Editing a nanobody against an HTH cro/C1-type domain-containing protein from Eubacteriales

Target sequence: MMNYAGLDKELLLERAGEFIVNARKKNGITQEGLLRLIDKGCNLNMDRNTLSLIERGRVATNWLNLMVIQHVLGFSFDDFINFVTNPDS

Starting nanobody, numbered sequentially along the chain: QVQLQESGGGLVQAGGSLRLSCAASGRISSSYEIGWFRQAPGTEREFVAAIFLLGGITYYADSVKGRFTISIDKAKNTVYLQMNSLKPEDTAVYYCAAFDLSDDDSPFDYWGQGTQVTVSS

All structures and effects on binding here were computed from a model's assessment of the interface, not measured.

The first candidate was G55N, in the nanobody's CDR2, where the glycine had no lasting contact with the target. This edit was expected to enhance affinity, and it became the working design. The asparagine formed a hydrogen bond to the backbone of target V72. A short polar side chain can reach a main-chain partner, so it probably added an anchor where glycine had none to offer.

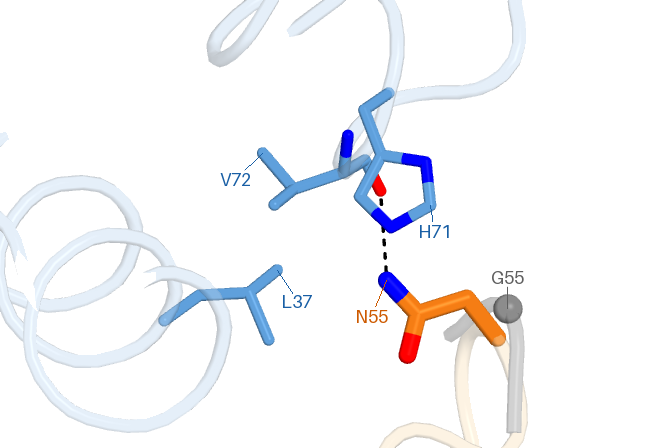
G55N near target L37, H71 and V72, with the old side chain in gray, the new one in orange and target residues in blue. Each close-up shows one of several predicted models, with close polar atoms joined by dashes; the text follows the consensus of the predictions, so the two can differ.

Next came F99L in CDR3, replacing a phenylalanine that only grazed target R36. The candidate ranked higher and was carried forward. Leucine settled against R36, and the binder's L101 picked up a contact with target L37. Arginine has a hydrocarbon stem beneath its charged tip, and the smaller, more flexible leucine may have fitted beside it better than a rigid ring.

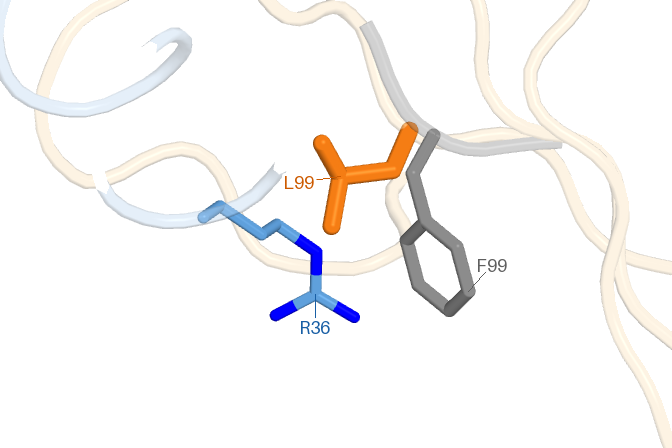
F99L beside target R36.

D105A removed a CDR3 aspartate that sat close to the like charge of target E32. The predicted effect was neutral, so D105 stayed. Alanine made no consistent contact with the target. Relieving a repulsion sounds useful, but this one may have cost little, since water screens exposed charges well.

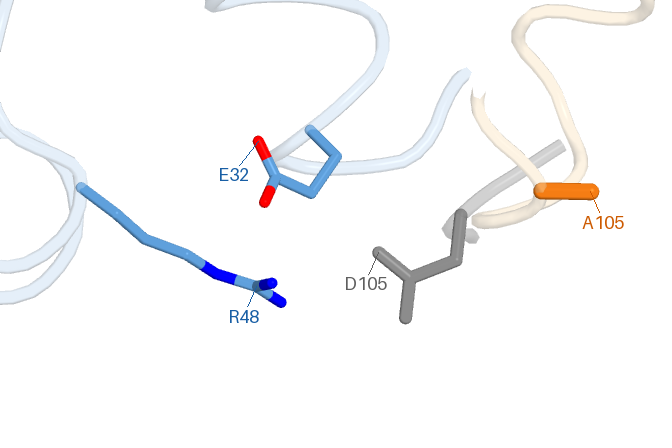
D105A with target E32 and R48.

Y59P replaced a CDR2 tyrosine that hydrogen-bonded to target R36 and lay against target K40. This was expected to reduce affinity sharply and was dropped. Proline made no such bond and only brushed K40. The binder's F108 gained contact with R36, while its L101 lost target L37. Losing both tyrosine interactions was a likely cause, and proline may also have distorted the local backbone.

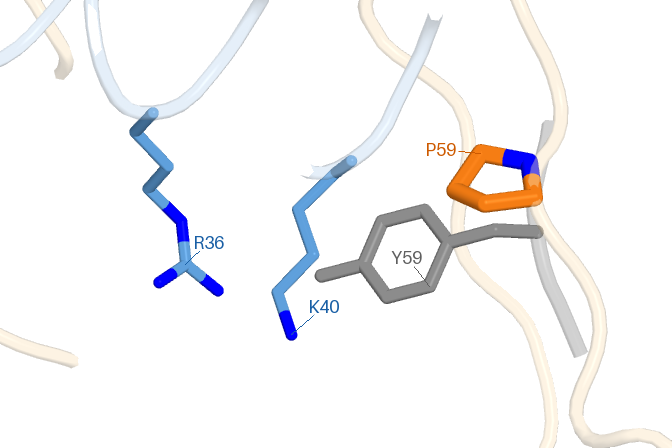
Y59P with target R36 and K40.

The following candidate paired N55F with Y59E, changing the asparagine bonded to the backbone of target V72 and the tyrosine that engaged target R36 and K40. It ranked far lower, and neither edit was kept. The model could not place the binder reliably, so there were no new contacts to interpret. Glutamate might seem a natural partner for two basic residues, but it lacks the ring, and phenylalanine cannot make asparagine's hydrogen bond. Either edit, or both, could have been responsible.

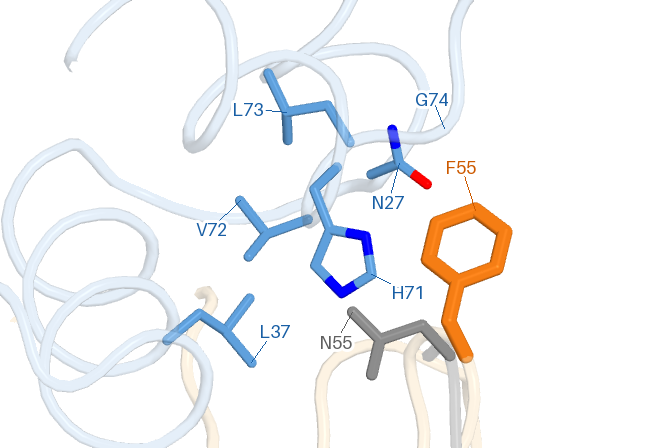
N55F with target N27, L37, H71, V72, L73 and G74.

F52I changed a CDR2 phenylalanine that rested against target R36, L37 and K40. The predicted effect was strongly negative, and F52 remained. Isoleucine still touched L37 and K40 but no longer reached R36, while the binder's I57 gained contact with K40. Hydrophobicity alone was apparently not enough: the broad ring probably covered this stretch of target helix in a way the branched side chain could not.

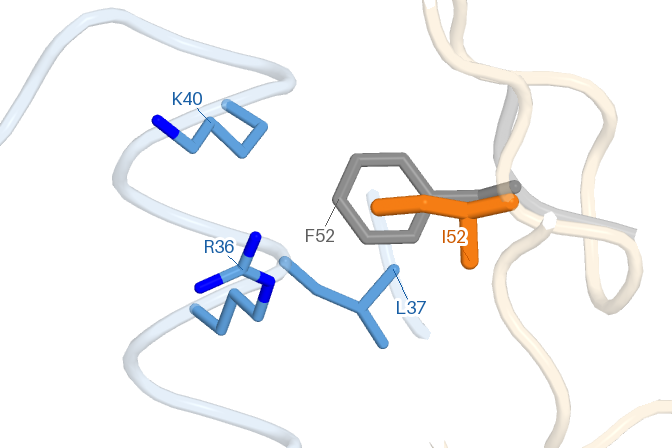
F52I against target R36, L37 and K40.

Y59F and L99I were then tried together. The tyrosine had its hydrogen bond to target R36 and its contact with target K40, and the leucine also leaned on R36. Predicted affinity fell steeply, so the working design was unchanged. No trustworthy arrangement of the complex emerged. Both edits look conservative, but one removed a hydroxyl and the other moved a branch closer to the backbone. Both may have disturbed the fit around R36, and their effects could not be separated.

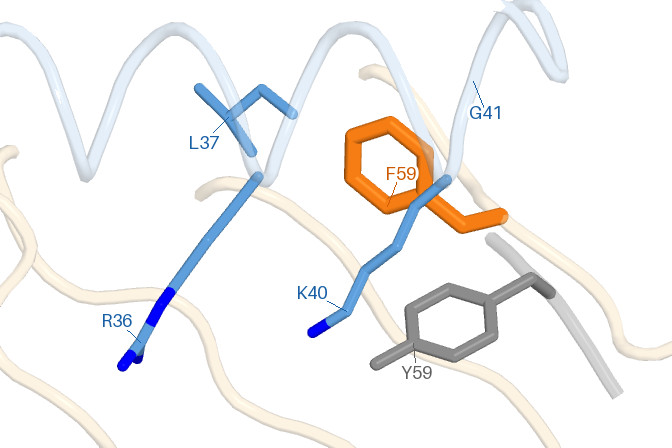
Y59F with target R36, L37, K40 and G41.

D103P put proline in CDR3 in place of an aspartate that made only slight contact with target T30. It ranked lower and was set aside. Proline touched T30 just as lightly, and the binder's I57 traded contact with target G41 for V72. These contacts did not explain the loss well. Possibly proline's restricted backbone and missing amide hydrogen suited the loop poorly.

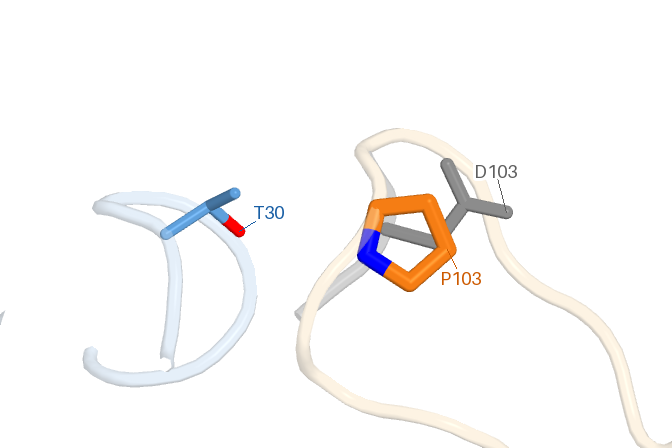
D103P near target T30.

F52H returned to the phenylalanine lying across target R36, L37 and K40. A large reduction in affinity was expected, and the edit was discarded. The binding geometry became too uncertain to read. Histidine keeps a flat ring but is smaller and more polar. Taken with the isoleucine result, this suggested that the site needed both the size of phenylalanine's ring and its nonpolar character.

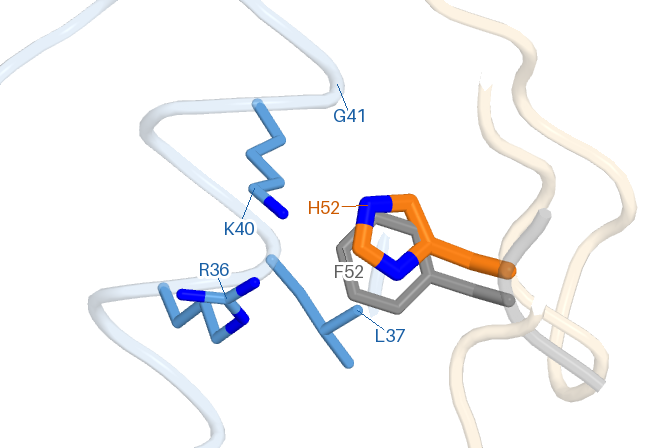
F52H with target R36, L37, K40 and G41.

S102Y enlarged a CDR3 serine that skimmed the target loop of G28, I29 and T30. This candidate ranked much lower and was not retained. Tyrosine pressed against G28, and the light contacts with I29 and T30 were gone. A bulky ring may have kept the two loops from lying comfortably together, although the contacts alone did not account for so large a drop.

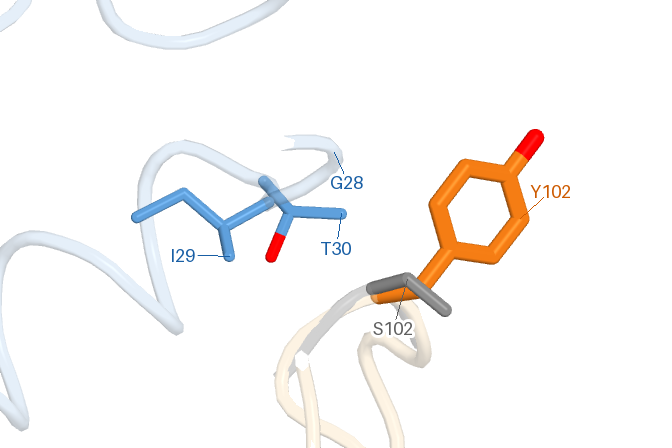
S102Y beside target G28, I29 and T30.

S106M and P107K changed two adjacent CDR3 residues, neither of which had a stable contact with the target. The predicted effect was positive, and both edits entered the working design. Methionine lay across target E32, G33 and R36, while lysine made no regular contact. Nearby, the backbone of the binder's D103 gained a hydrogen bond to target T30, and its D104 lost both its hydrogen bond and its packing there. Glycine leaves an open patch on a helix, which a long nonpolar side chain could plausibly cover. Removing proline may also have let the loop rearrange, so this candidate alone could not apportion the gain.

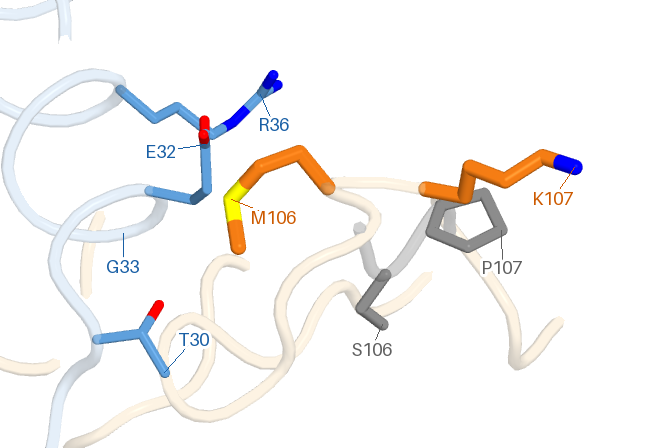
S106M and P107K with target T30, E32, G33 and R36.

M106G stripped away the methionine side chain that covered target E32, G33 and R36, leaving the binder's K107 in place. It was expected to reduce affinity, so methionine stayed. Glycine kept only a faint contact with R36, and the hydrogen bond to target T30 passed from the binder's D103 back to D104. This supported a real contribution from the side chain at 106, though glycine's flexibility could also have mattered.

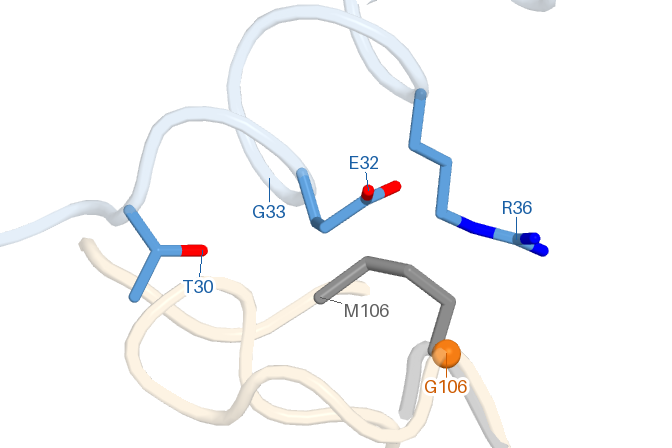
M106G with target T30, E32, G33 and R36.

The next candidate combined S102T and D103R. The serine lightly touched target G28, I29 and T30, and the aspartate bonded to T30 through its backbone. The ranking hardly moved, and neither edit was adopted. Threonine rested against G28, and arginine kept the same backbone bond. That bond needs no particular side chain, which may be why a charge reversal was tolerated in this pair.

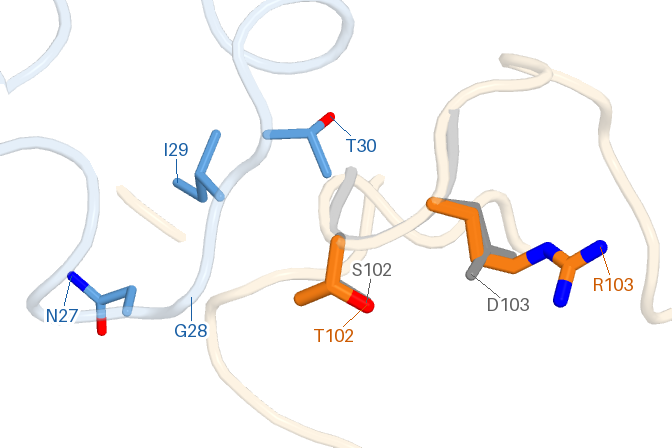
S102T and D103R with target N27, G28, I29 and T30.

L101I altered a CDR3 leucine that contacted target I29, G33, R36 and L37, and whose backbone hydrogen-bonded with target T30, including its main chain. The predicted effect was negative, and leucine was retained. Isoleucine preserved the hydrogen bonding and most of the packing but lost R36, while the binder's I57 gained contact with target V72. The two side chains are isomers, so shape was the likely issue: leucine branches farther out and seemed to fill the site better.

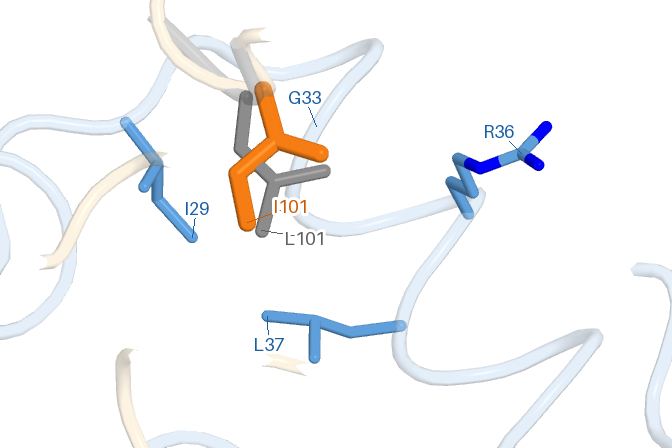
L101I among target I29, G33, R36 and L37.

S102G and M106L changed the serine skimming target G28, I29 and T30 and the methionine covering target E32, G33 and R36. Affinity was expected to stay about the same, so the working design stood. Each new residue kept its predecessor's contacts. Unless opposing effects cancelled, the serine hydroxyl was dispensable, and another sizeable nonpolar side chain could do methionine's job.

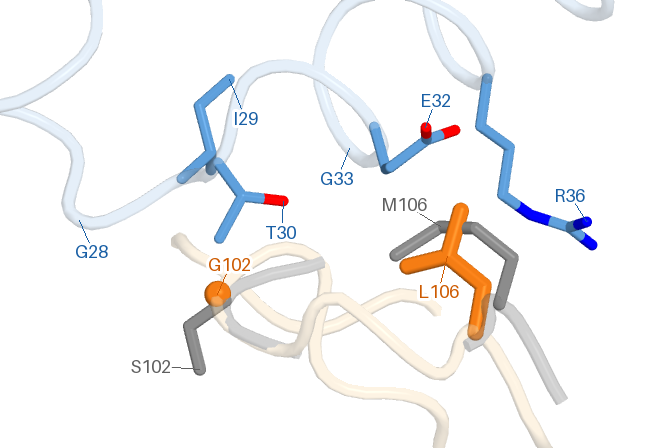
M106L and S102G with target G28, I29, T30, E32, G33 and R36.

E33I replaced the CDR1 glutamate that formed a salt bridge with target R36. It ranked far lower and was rejected. Isoleucine scarcely reached R36, the binder's Y59 and L99 lost their interactions with that arginine, and its L101 lost target L37. The binder's D104 regained target T30 and the M106 backbone bonded to R36, evidently without compensating. The glutamate may have both paired with the arginine's charge and held it where other binder residues could engage it.

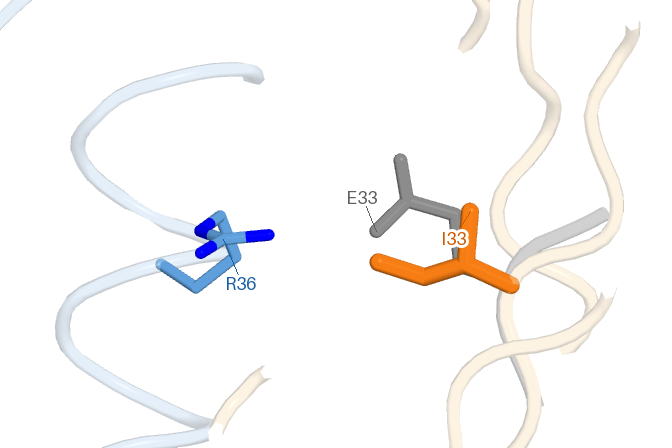
E33I beside target R36.

S31A removed the hydroxyl from a CDR1 serine in glancing contact with target G28 and I29. The predicted effect was negligible, and serine was left in place. Alanine brushed the same residues as well as target N27. The position seemed peripheral, with either small side chain serving equally well.

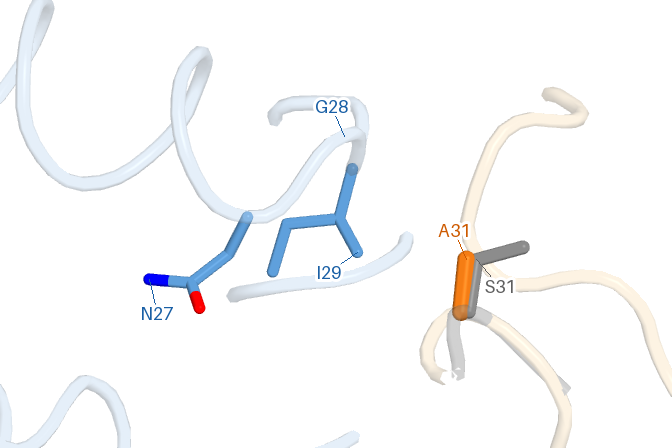
S31A near target N27, G28 and I29.

E33S put a small polar residue in place of the binder glutamate paired with target R36. This was expected to reduce affinity, and E33 was kept. Serine had no persistent contact with the target. Both replacements at this position lost the salt bridge, pointing to the charge as important. The milder penalty for serine may reflect its leaving the surrounding contacts intact, which isoleucine did not.

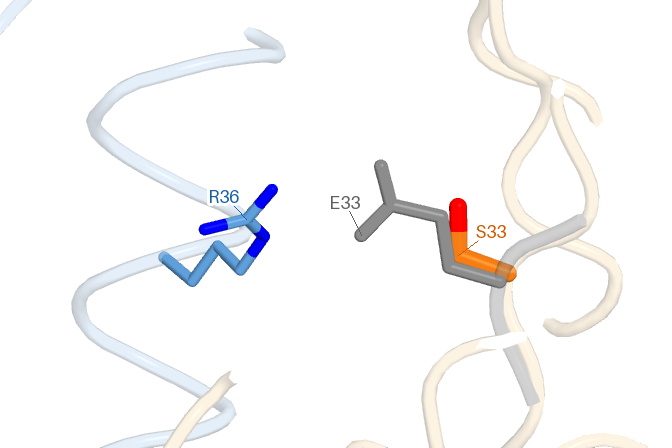
E33S with target R36.

The best design overall carried G55N, F99L, S106M and P107K. It ranked far higher than the starting nanobody, and its interface was predicted with confidence.

Final sequence: QVQLQESGGGLVQAGGSLRLSCAASGRISSSYEIGWFRQAPGTEREFVAAIFLLNGITYYADSVKGRFTISIDKAKNTVYLQMNSLKPEDTAVYYCAALDLSDDDMKFDYWGQGTQVTVSS

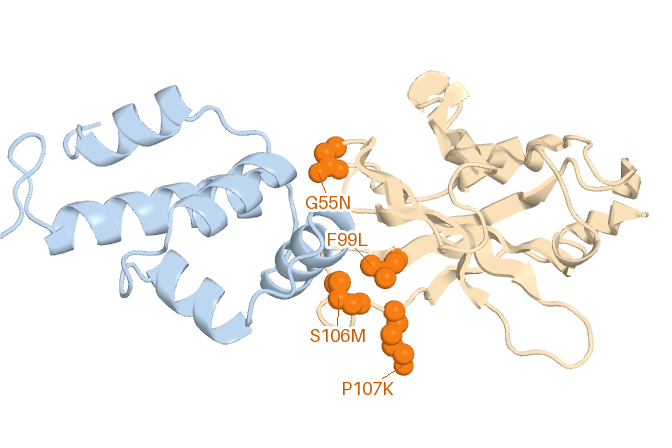
The whole final complex, with the target in pale blue, the binder in pale orange and side chains that differ from the start as orange spheres.

The predictions favored a binder built around target R36 and its helix. On the binder, that meant glutamate at 33 for the salt bridge, tyrosine at 59 to bond to R36 and lie against target K40, and leucine at 99 alongside the arginine. Phenylalanine was preferred at 52, covering target L37 and K40, and leucine at 101, fitting among target I29, G33, R36 and L37. Position 106 favored a sizeable nonpolar side chain over target E32, G33 and R36, with methionine or probably leucine serving. Around this core, the binder's N55 bonded to the backbone of target V72, its L54 touched target N27, and its backbone at 101 and 103 held target T30.

The predictions went against losing the charge at binder position 33, swapping F52 for a branched or more polar residue, placing proline at 59 or 103, and using isoleucine at 101 or glycine at 106. Position 102 appeared to accept small residues but not a bulky ring. Alanine at 31 or 105 made little difference, and the separate value of K107 remained untested.